# Fitting an antibody to a resolvase-type catalytic domain

A tyrosine stood out on one helical face of the target, flanked by a histidine and two leucines. Beyond it, the site ran across a short strand to charged loops and the amino terminus. The target was a resolvase/invertase-type recombinase catalytic domain-containing protein from the Patescibacteria group, possibly just one domain of it, and the binder was an antibody Fv.

Target sequence: MENKNNNALVYARVGTGKQCGKSESIVGQIRSCSKQAEKDGYIVAEKISDSGSANNIRRLGLKKLIDSVRKNKIGMVYVRDHSRLSRNLGDYVSLLNLFAKHEVELRIVKKN

Starting design: VH: EVQLLESGGDLIQPGGSLRLSCAASGVDFSLATMSWVRQAPGKGLEWVSIIEPGDETNYADSVKGRFTISRDNSKNTLYLQMHSLRAEDTAVYYCARYRSVTGMFVWGKGTTVTVSS VL: DIVMTQSPSFLSASVGDRVTITCRASQGIIGYLAWYQQKPGKAPKLLIQAARTLQSGVPSRFSGSGSGTEFTLTISSLQPEDFATYYCQQYFDDILTFGQGTKVEIK

All structures here were computed, and every judgment about binding came from a prediction, not a measurement. Numbering runs sequentially along each chain, without an antibody numbering scheme. Binder residues are marked VH or VL, and unmarked residues belong to the target.

At the start, VL covered the tyrosine, Tyr92, and its neighbors His82, Leu89 and Leu96. The third VH loop, CDR-H3, met the strand at Glu105 and Leu106, while CDR-H1 reached Glu2 and Lys4. Each variant was made from the best design so far, the incumbent, and compared with it.

## 1. A serine in CDR-H3

Swapping VH Ser100 to His ranked far lower. The serine had packed against Leu106 and hydrogen-bonded to its backbone, while its own backbone bonded to Glu105. The variant had no reliable docked structure, which suggested that a ring was too bulky so close to the strand.

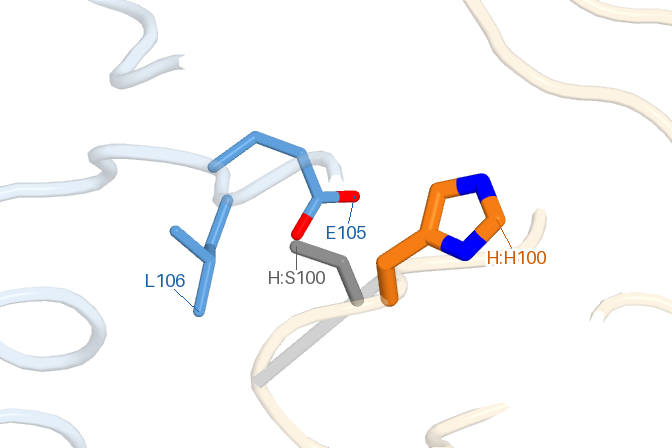
VH Ser100 to His near Glu105 and Leu106, with the old side chain gray, the new one orange and target residues blue. Here and below, any dashes link polar atoms that lie close in one sampled model; the discussion ignores those that don't recur across predictions.

## 2. A methionine in CDR-H3

VH Met104 to Ile ranked higher and became the incumbent. Neither side chain touched the target steadily, so the effect was probably indirect, perhaps through the shape of the loop. Packing appeared between VH Leu31 and Gly41, VH Val101 and Glu105, and VL Gln49 and Ala100. In exchange, VH Arg99 lost its salt bridge to Glu105, VH Ser100 its packing on Leu106, and VL Tyr32 its hydrogen bond to His82.

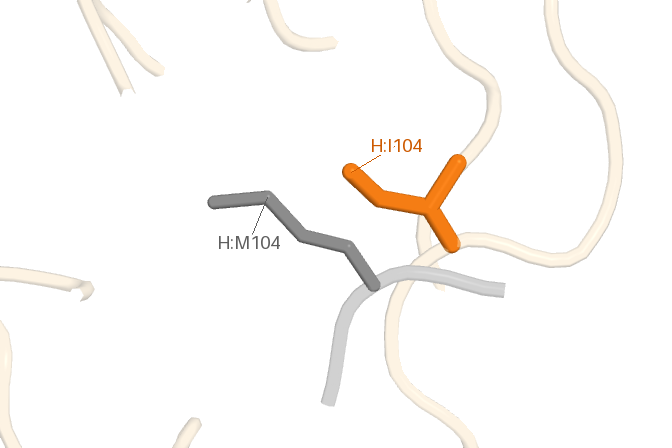
VH Met104 to Ile, with no target residue near enough to draw.

## 3. The base of CDR-H3

VH Arg97 to His was expected to hurt greatly. The arginine had formed a salt bridge with Glu2, and without it no dependable complex emerged. Histidine is shorter and mostly uncharged at neutral pH, so it probably could not stand in for that pairing.

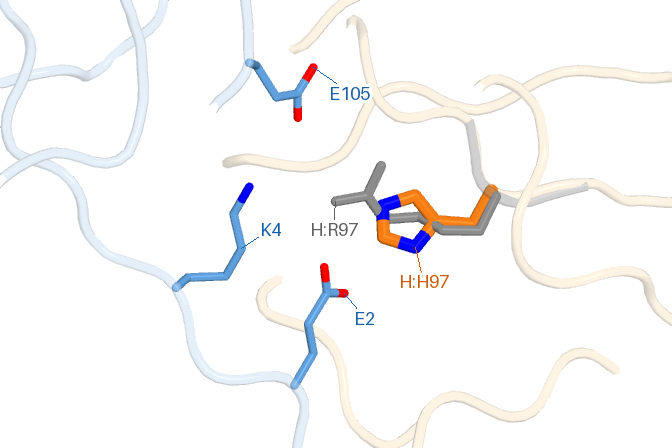
VH Arg97 to His, laid onto the earlier design's pose, with Glu2, Lys4 and Glu105.

## 4. A proline and an arginine

Together, VH Pro53 to Phe and VH Arg99 to Trp ranked far below the incumbent. The proline had rested on Asp40, and the arginine had bridged Glu2 and Glu103 while packing against Glu105. The variant could not be placed with confidence. Removing a positive charge from among glutamates was a plausible cause, although either large ring might have interfered.

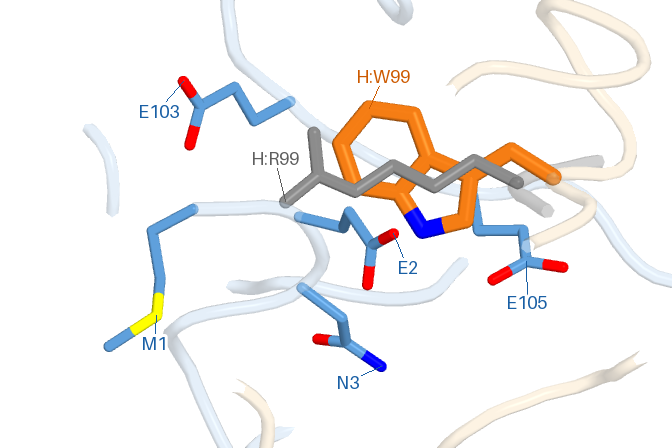
VH Arg99 to Trp beside Met1, Glu2, Asn3, Glu103 and Glu105.

## 5. A glycine in CDR-H1

With VH Gly26 swapped to Met, the design ranked lower. A backbone-to-backbone hydrogen bond with Glu2 disappeared, and the methionine found no steady partner. VH Val2 and VH Arg97 also lost their contacts with Glu2, as did VH Asp28 with Lys4. Glycine allows unusual backbone angles, which may have helped the loop receive the target's amino terminus.

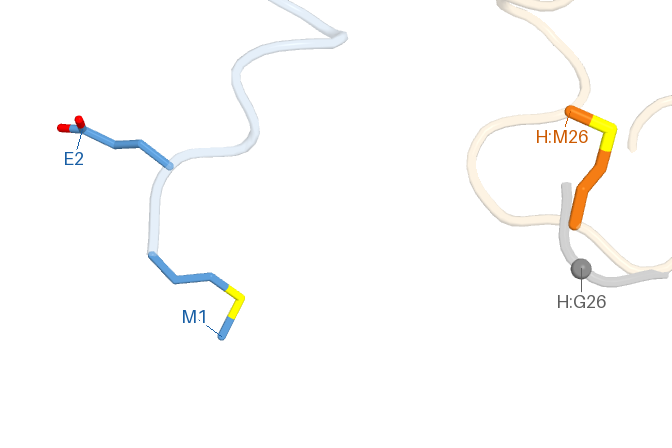
VH Gly26 to Met next to Met1 and Glu2.

## 6. An isoleucine in CDR-L1

VL Ile30 to Leu ranked much lower. The isoleucine had nestled against His82, Leu89 and Tyr92, but the variant gave no trustworthy pose. These side chains are equally large and differ in branching, and the contacts did not explain so large a fall.

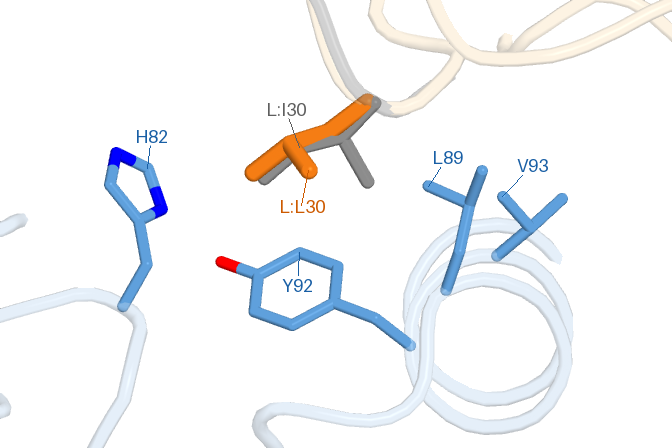
VL Ile30 to Leu, laid onto the earlier design's pose, with His82, Leu89, Tyr92 and Val93.

## 7. Two VH glycines

The pairing of VH Gly26 to Leu with VH Gly54 to Asp was expected to hurt badly. The antibody docked differently, without the backbone bond from VH position 26 to Glu2. VH position 54, which had grazed Lys39 and Asp40, now only brushed Lys71. Repulsion from Asp40 may have added to the loss of the first glycine, but the two effects could not be separated.

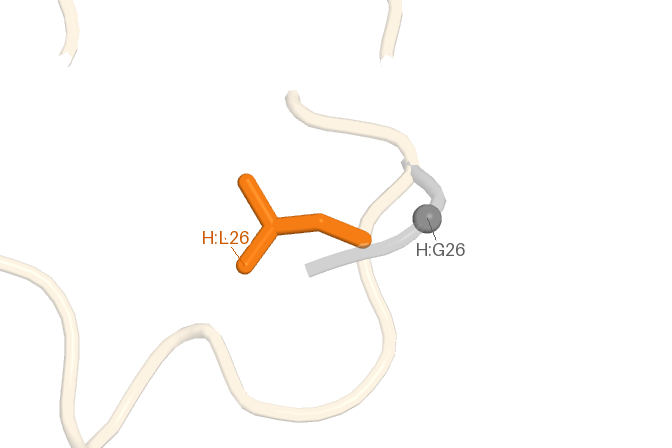
VH Gly26 to Leu, with the old binder laid onto the new pose and no target residue near enough to draw.

## 8. Swaps across both chains

A variant combining VH Arg97 to Lys, VL Tyr32 to Trp, VL Gln49 to Ile and VL Arg52 to Glu ranked far lower. All the original residues had touched the target. VH Arg97 had paired with Glu2, VL Gln49 had packed on Ala100, and VL Arg52 on Val93. VL Tyr32 had lain against His82, Tyr92 and Leu96, with a hydrogen bond to Tyr92. No convincing complex remained, and no single swap could be blamed.

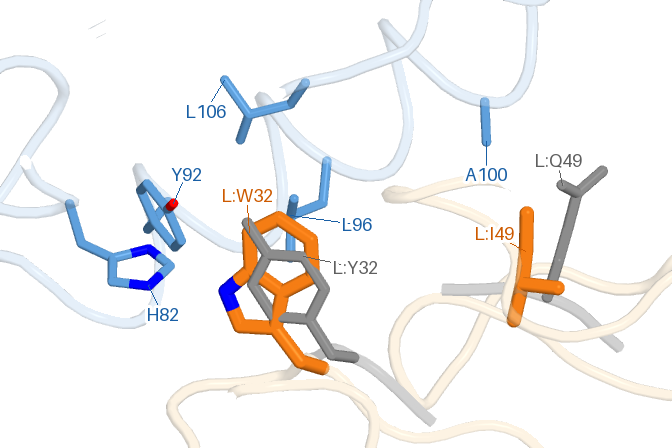
VL Tyr32 to Trp and VL Gln49 to Ile, with His82, Tyr92, Leu96, Ala100 and Leu106.

## 9. A proline in CDR-H2

VH Pro53 to Val left the ranking about level, and the incumbent stayed. Valine kept the packing on Asp40 and added a backbone hydrogen bond to Arg107. VH Asp28 gained a salt bridge with Lys4, while VH Leu31 left Gly41. The position apparently accepted another compact side chain, but the new polar contacts brought no net predicted gain.

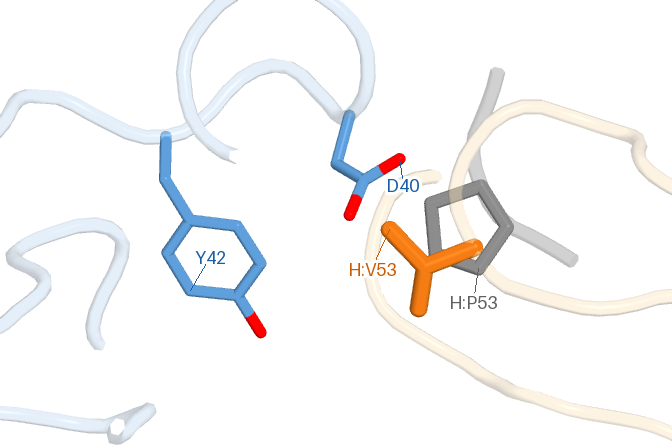
VH Pro53 to Val beside Asp40 and Tyr42.

## 10. CDR-H1 with CDR-L1

Swapping VH Gly26 to Asn along with VL Tyr32 to Pro ranked lower. Asparagine preserved the backbone bond to Glu2. Proline still packed on Tyr92 and Leu96, but lacked the tyrosine's contact with His82 and hydrogen bond to Tyr92. Elsewhere, VH Arg99 traded its salt bridge with Glu103 for one with Glu105. The missing aromatic ring was a likely cost, though neither swap was tested alone.

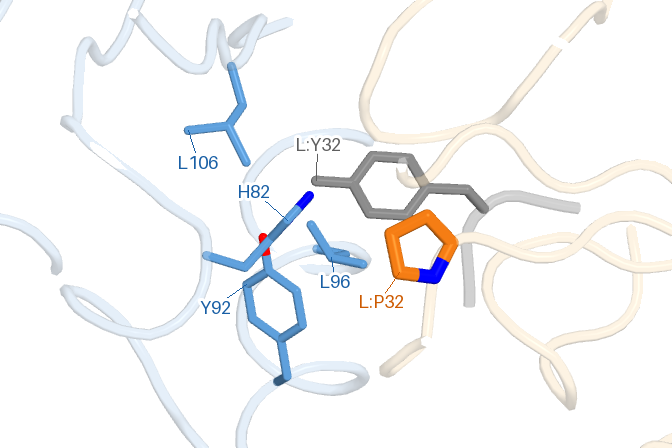
VL Tyr32 to Pro among His82, Tyr92, Leu96 and Leu106.

## 11. CDR-L1 with CDR-L2

VL Ile30 to Leu together with VL Arg52 to Leu was expected to help, and both swaps were carried forward. VL Leu30 kept the contacts with His82, Leu89 and Tyr92. VL Leu52 packed on Val93, as the arginine had, and also on Asn97.

This design differed from variant 6 only at VL position 52, so that swap accounted for the recovery. An uncharged, hydrophobic side chain plausibly suited Val93 better. Whether VL Leu30 contributed anything remained unknown.

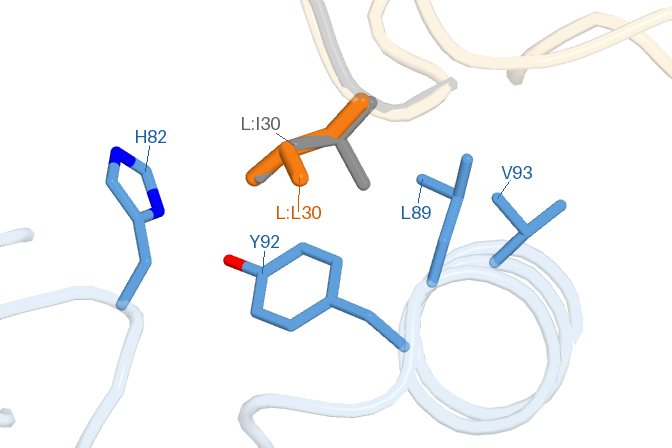
VL Ile30 to Leu against His82, Leu89, Tyr92 and Val93.

## 12. CDR-H2 with CDR-L1

VH Gly54 to Tyr, combined with VL Tyr32 to Ser, ranked far lower. The new tyrosine packed on Asp40 and Arg107 and hydrogen-bonded to the latter. The serine, however, scarcely reached Tyr92 and Leu96, and VH Gly26 lost its bond to Glu2. Contacts gained at the rim seemingly could not offset these losses, although the responsibility could not be divided between the swaps.

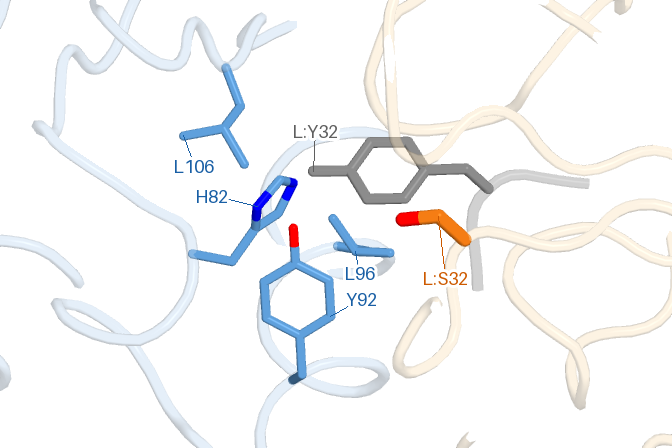
VL Tyr32 to Ser, with His82, Tyr92, Leu96 and Leu106.

## 13. A leucine in CDR-L1

A large drop in rank followed the swap of VL Leu30 to Gln. Leucine had packed against His82, Leu89 and Tyr92, whereas glutamine only skimmed Leu89, Tyr92, Val93 and Leu96. VL Tyr32 regained its bond to His82, but the three packing contacts acquired in variant 2 vanished. A polar amide was probably a poor match for this largely hydrophobic surface.

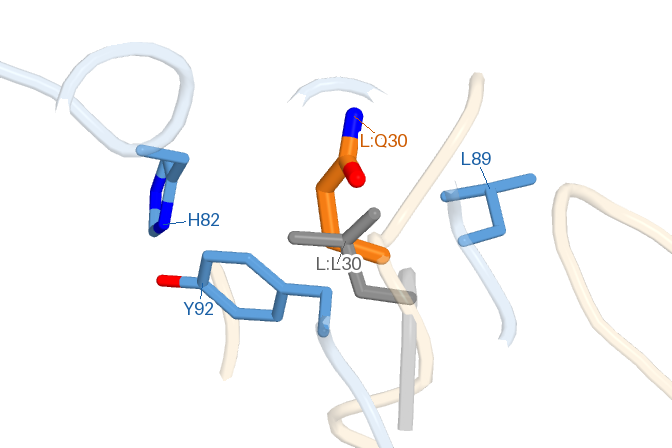
VL Leu30 to Gln near His82, Leu89 and Tyr92.

## 14. A threonine in CDR-H1

VH Thr33 to Asp was expected to hurt severely. The threonine had made no steady target contact, yet the variant could not be docked reliably. Lost contacts therefore offered no explanation, though a negative charge near Glu105 may have been unfavorable.

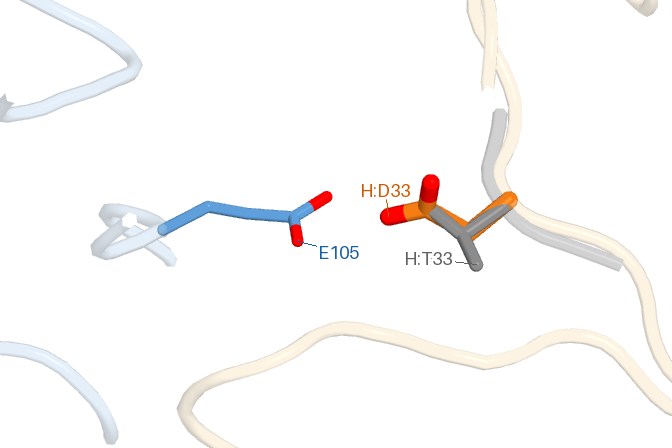
VH Thr33 to Asp, laid onto the earlier design's pose, with Glu105.

## 15. Swaps across the VH loops

A variant carrying VH Asp28 to Thr, VH Glu52 to Tyr, VH Gly54 to Ala and VH Thr102 to Ser ranked higher and became the incumbent. VH Thr28 packed on Lys4 and VH Ala54 on Lys39, where their predecessors had made only glancing contact. VH positions 52 and 102 had no steady partner before or after. Closer packing or the removal of two negative charges could have helped, but no swap earned individual credit.

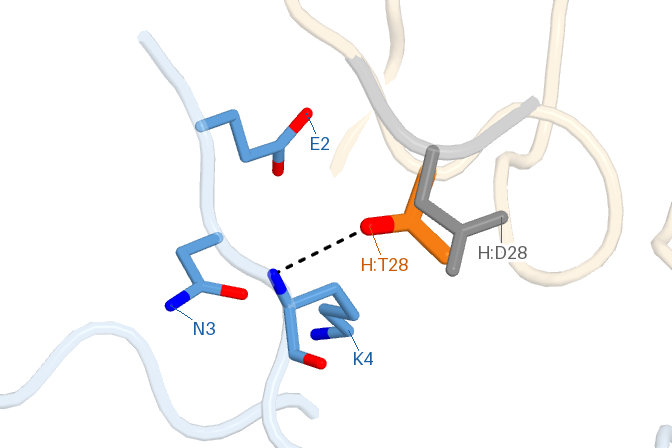
VH Asp28 to Thr beside Glu2, Asn3 and Lys4.

## 16. CDR-H1 with CDR-H3

VH Leu31 to Thr with VH Arg99 to His ranked below the incumbent. The shorter threonine kept Gly41 and Tyr42 but no longer reached Lys4 or Asn6. Histidine packed on Glu105 without the arginine's salt bridges to Glu2 and Glu103. VH Gly26 and VH Thr28 also lost their holds on the amino terminus. Both swaps removed contacts, so either could have contributed.

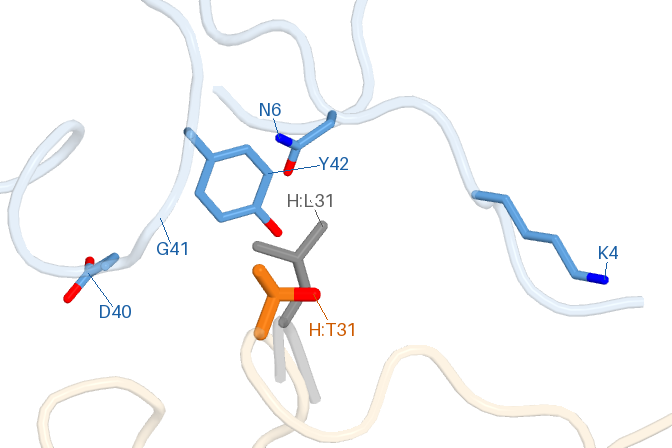
VH Leu31 to Thr, with Lys4, Asn6, Asp40, Gly41 and Tyr42.

## 17. An asparagine in CDR-H2

VH Asn58 to Tyr made little difference to the ranking and was not kept. The asparagine had no steady partner, and the tyrosine only grazed Lys110, while VH Tyr52 gained packing on Arg107. This position was probably too peripheral for a larger ring to matter.

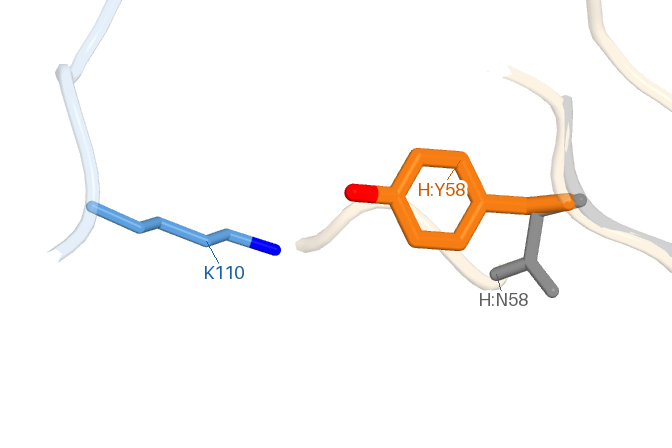
VH Asn58 to Tyr near Lys110.

## 18. An alanine in CDR-L2

Trimming VL Ala50 to Gly was expected to hurt, and the incumbent stood. Glycine retained the backbone hydrogen bond to Asn97 but lost the packing on Leu96 and Asn97. VL Leu52 and VL Thr53 each lost a contact with Asn97 too, and VH Arg99 lost its bridge to Glu103. Despite new VH contacts with Gln36 and Arg107, the result suggested that one methyl group filled useful space against the helix.

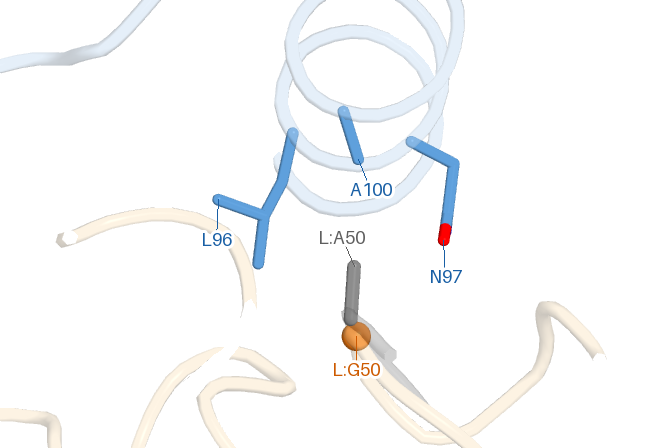
VL Ala50 to Gly against Leu96, Asn97 and Ala100.

## What this target wants from a binder

The best design was variant 15, which ranked far higher than the start and had a confidently predicted interface. It carried Thr28, Tyr52, Ala54, Ser102 and Ile104 in VH, and Leu30 and Leu52 in VL.

Final design: VH: EVQLLESGGDLIQPGGSLRLSCAASGVTFSLATMSWVRQAPGKGLEWVSIIYPADETNYADSVKGRFTISRDNSKNTLYLQMHSLRAEDTAVYYCARYRSVSGIFVWGKGTTVTVSS VL: DIVMTQSPSFLSASVGDRVTITCRASQGILGYLAWYQQKPGKAPKLLIQAALTLQSGVPSRFSGSGSGTEFTLTISSLQPEDFATYYCQQYFDDILTFGQGTKVEIK

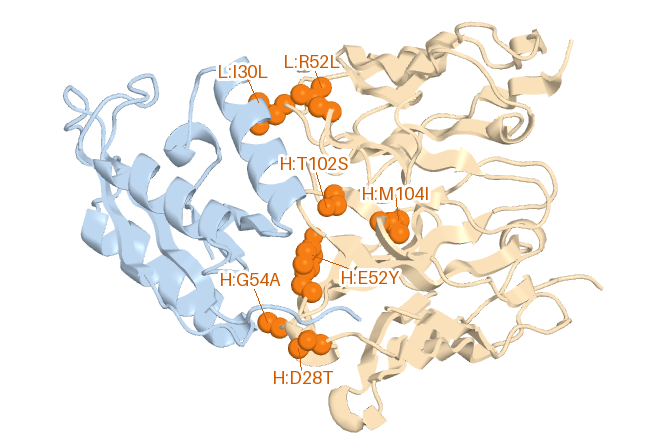
The final complex, with the target pale blue, the binder pale orange and side chains that differ from the start shown as orange spheres.

On the helical face, the predictions favored close, mostly hydrophobic packing. That meant an aliphatic side chain at VL 30 against His82, Leu89 and Tyr92, with leucine succeeding there only alongside VL Leu52 on Val93. It also meant keeping VL Tyr32 against Tyr92 and VL Ala50 against Leu96. VH Val101, never varied, covered Leu96, Phe99 and Ala100.

Toward the strand and amino terminus, the predictions favored positive charge and a close backbone approach. VH Arg97 and VH Arg99 together paired with Glu2, Glu103 and Glu105. The small VH Ser100 bonded to the strand, VH Gly26 bonded to the backbone of Glu2, and VH Leu31 spanned Lys4, Asn6, Gly41 and Tyr42. Behind the interface, VH 104 did better as isoleucine than as methionine.

The swaps to avoid, by these predictions, were a bulky ring at VH 100, an acid at VH 33, a polar amide at VL 30, and removal of the methyl group at VL 50. Every variant replacing either CDR-H3 arginine, VH Gly26 or VL Tyr32 also ranked lower, though often with other swaps present. New contacts around Arg107 and Lys110 were not enough by themselves to raise the predicted binding.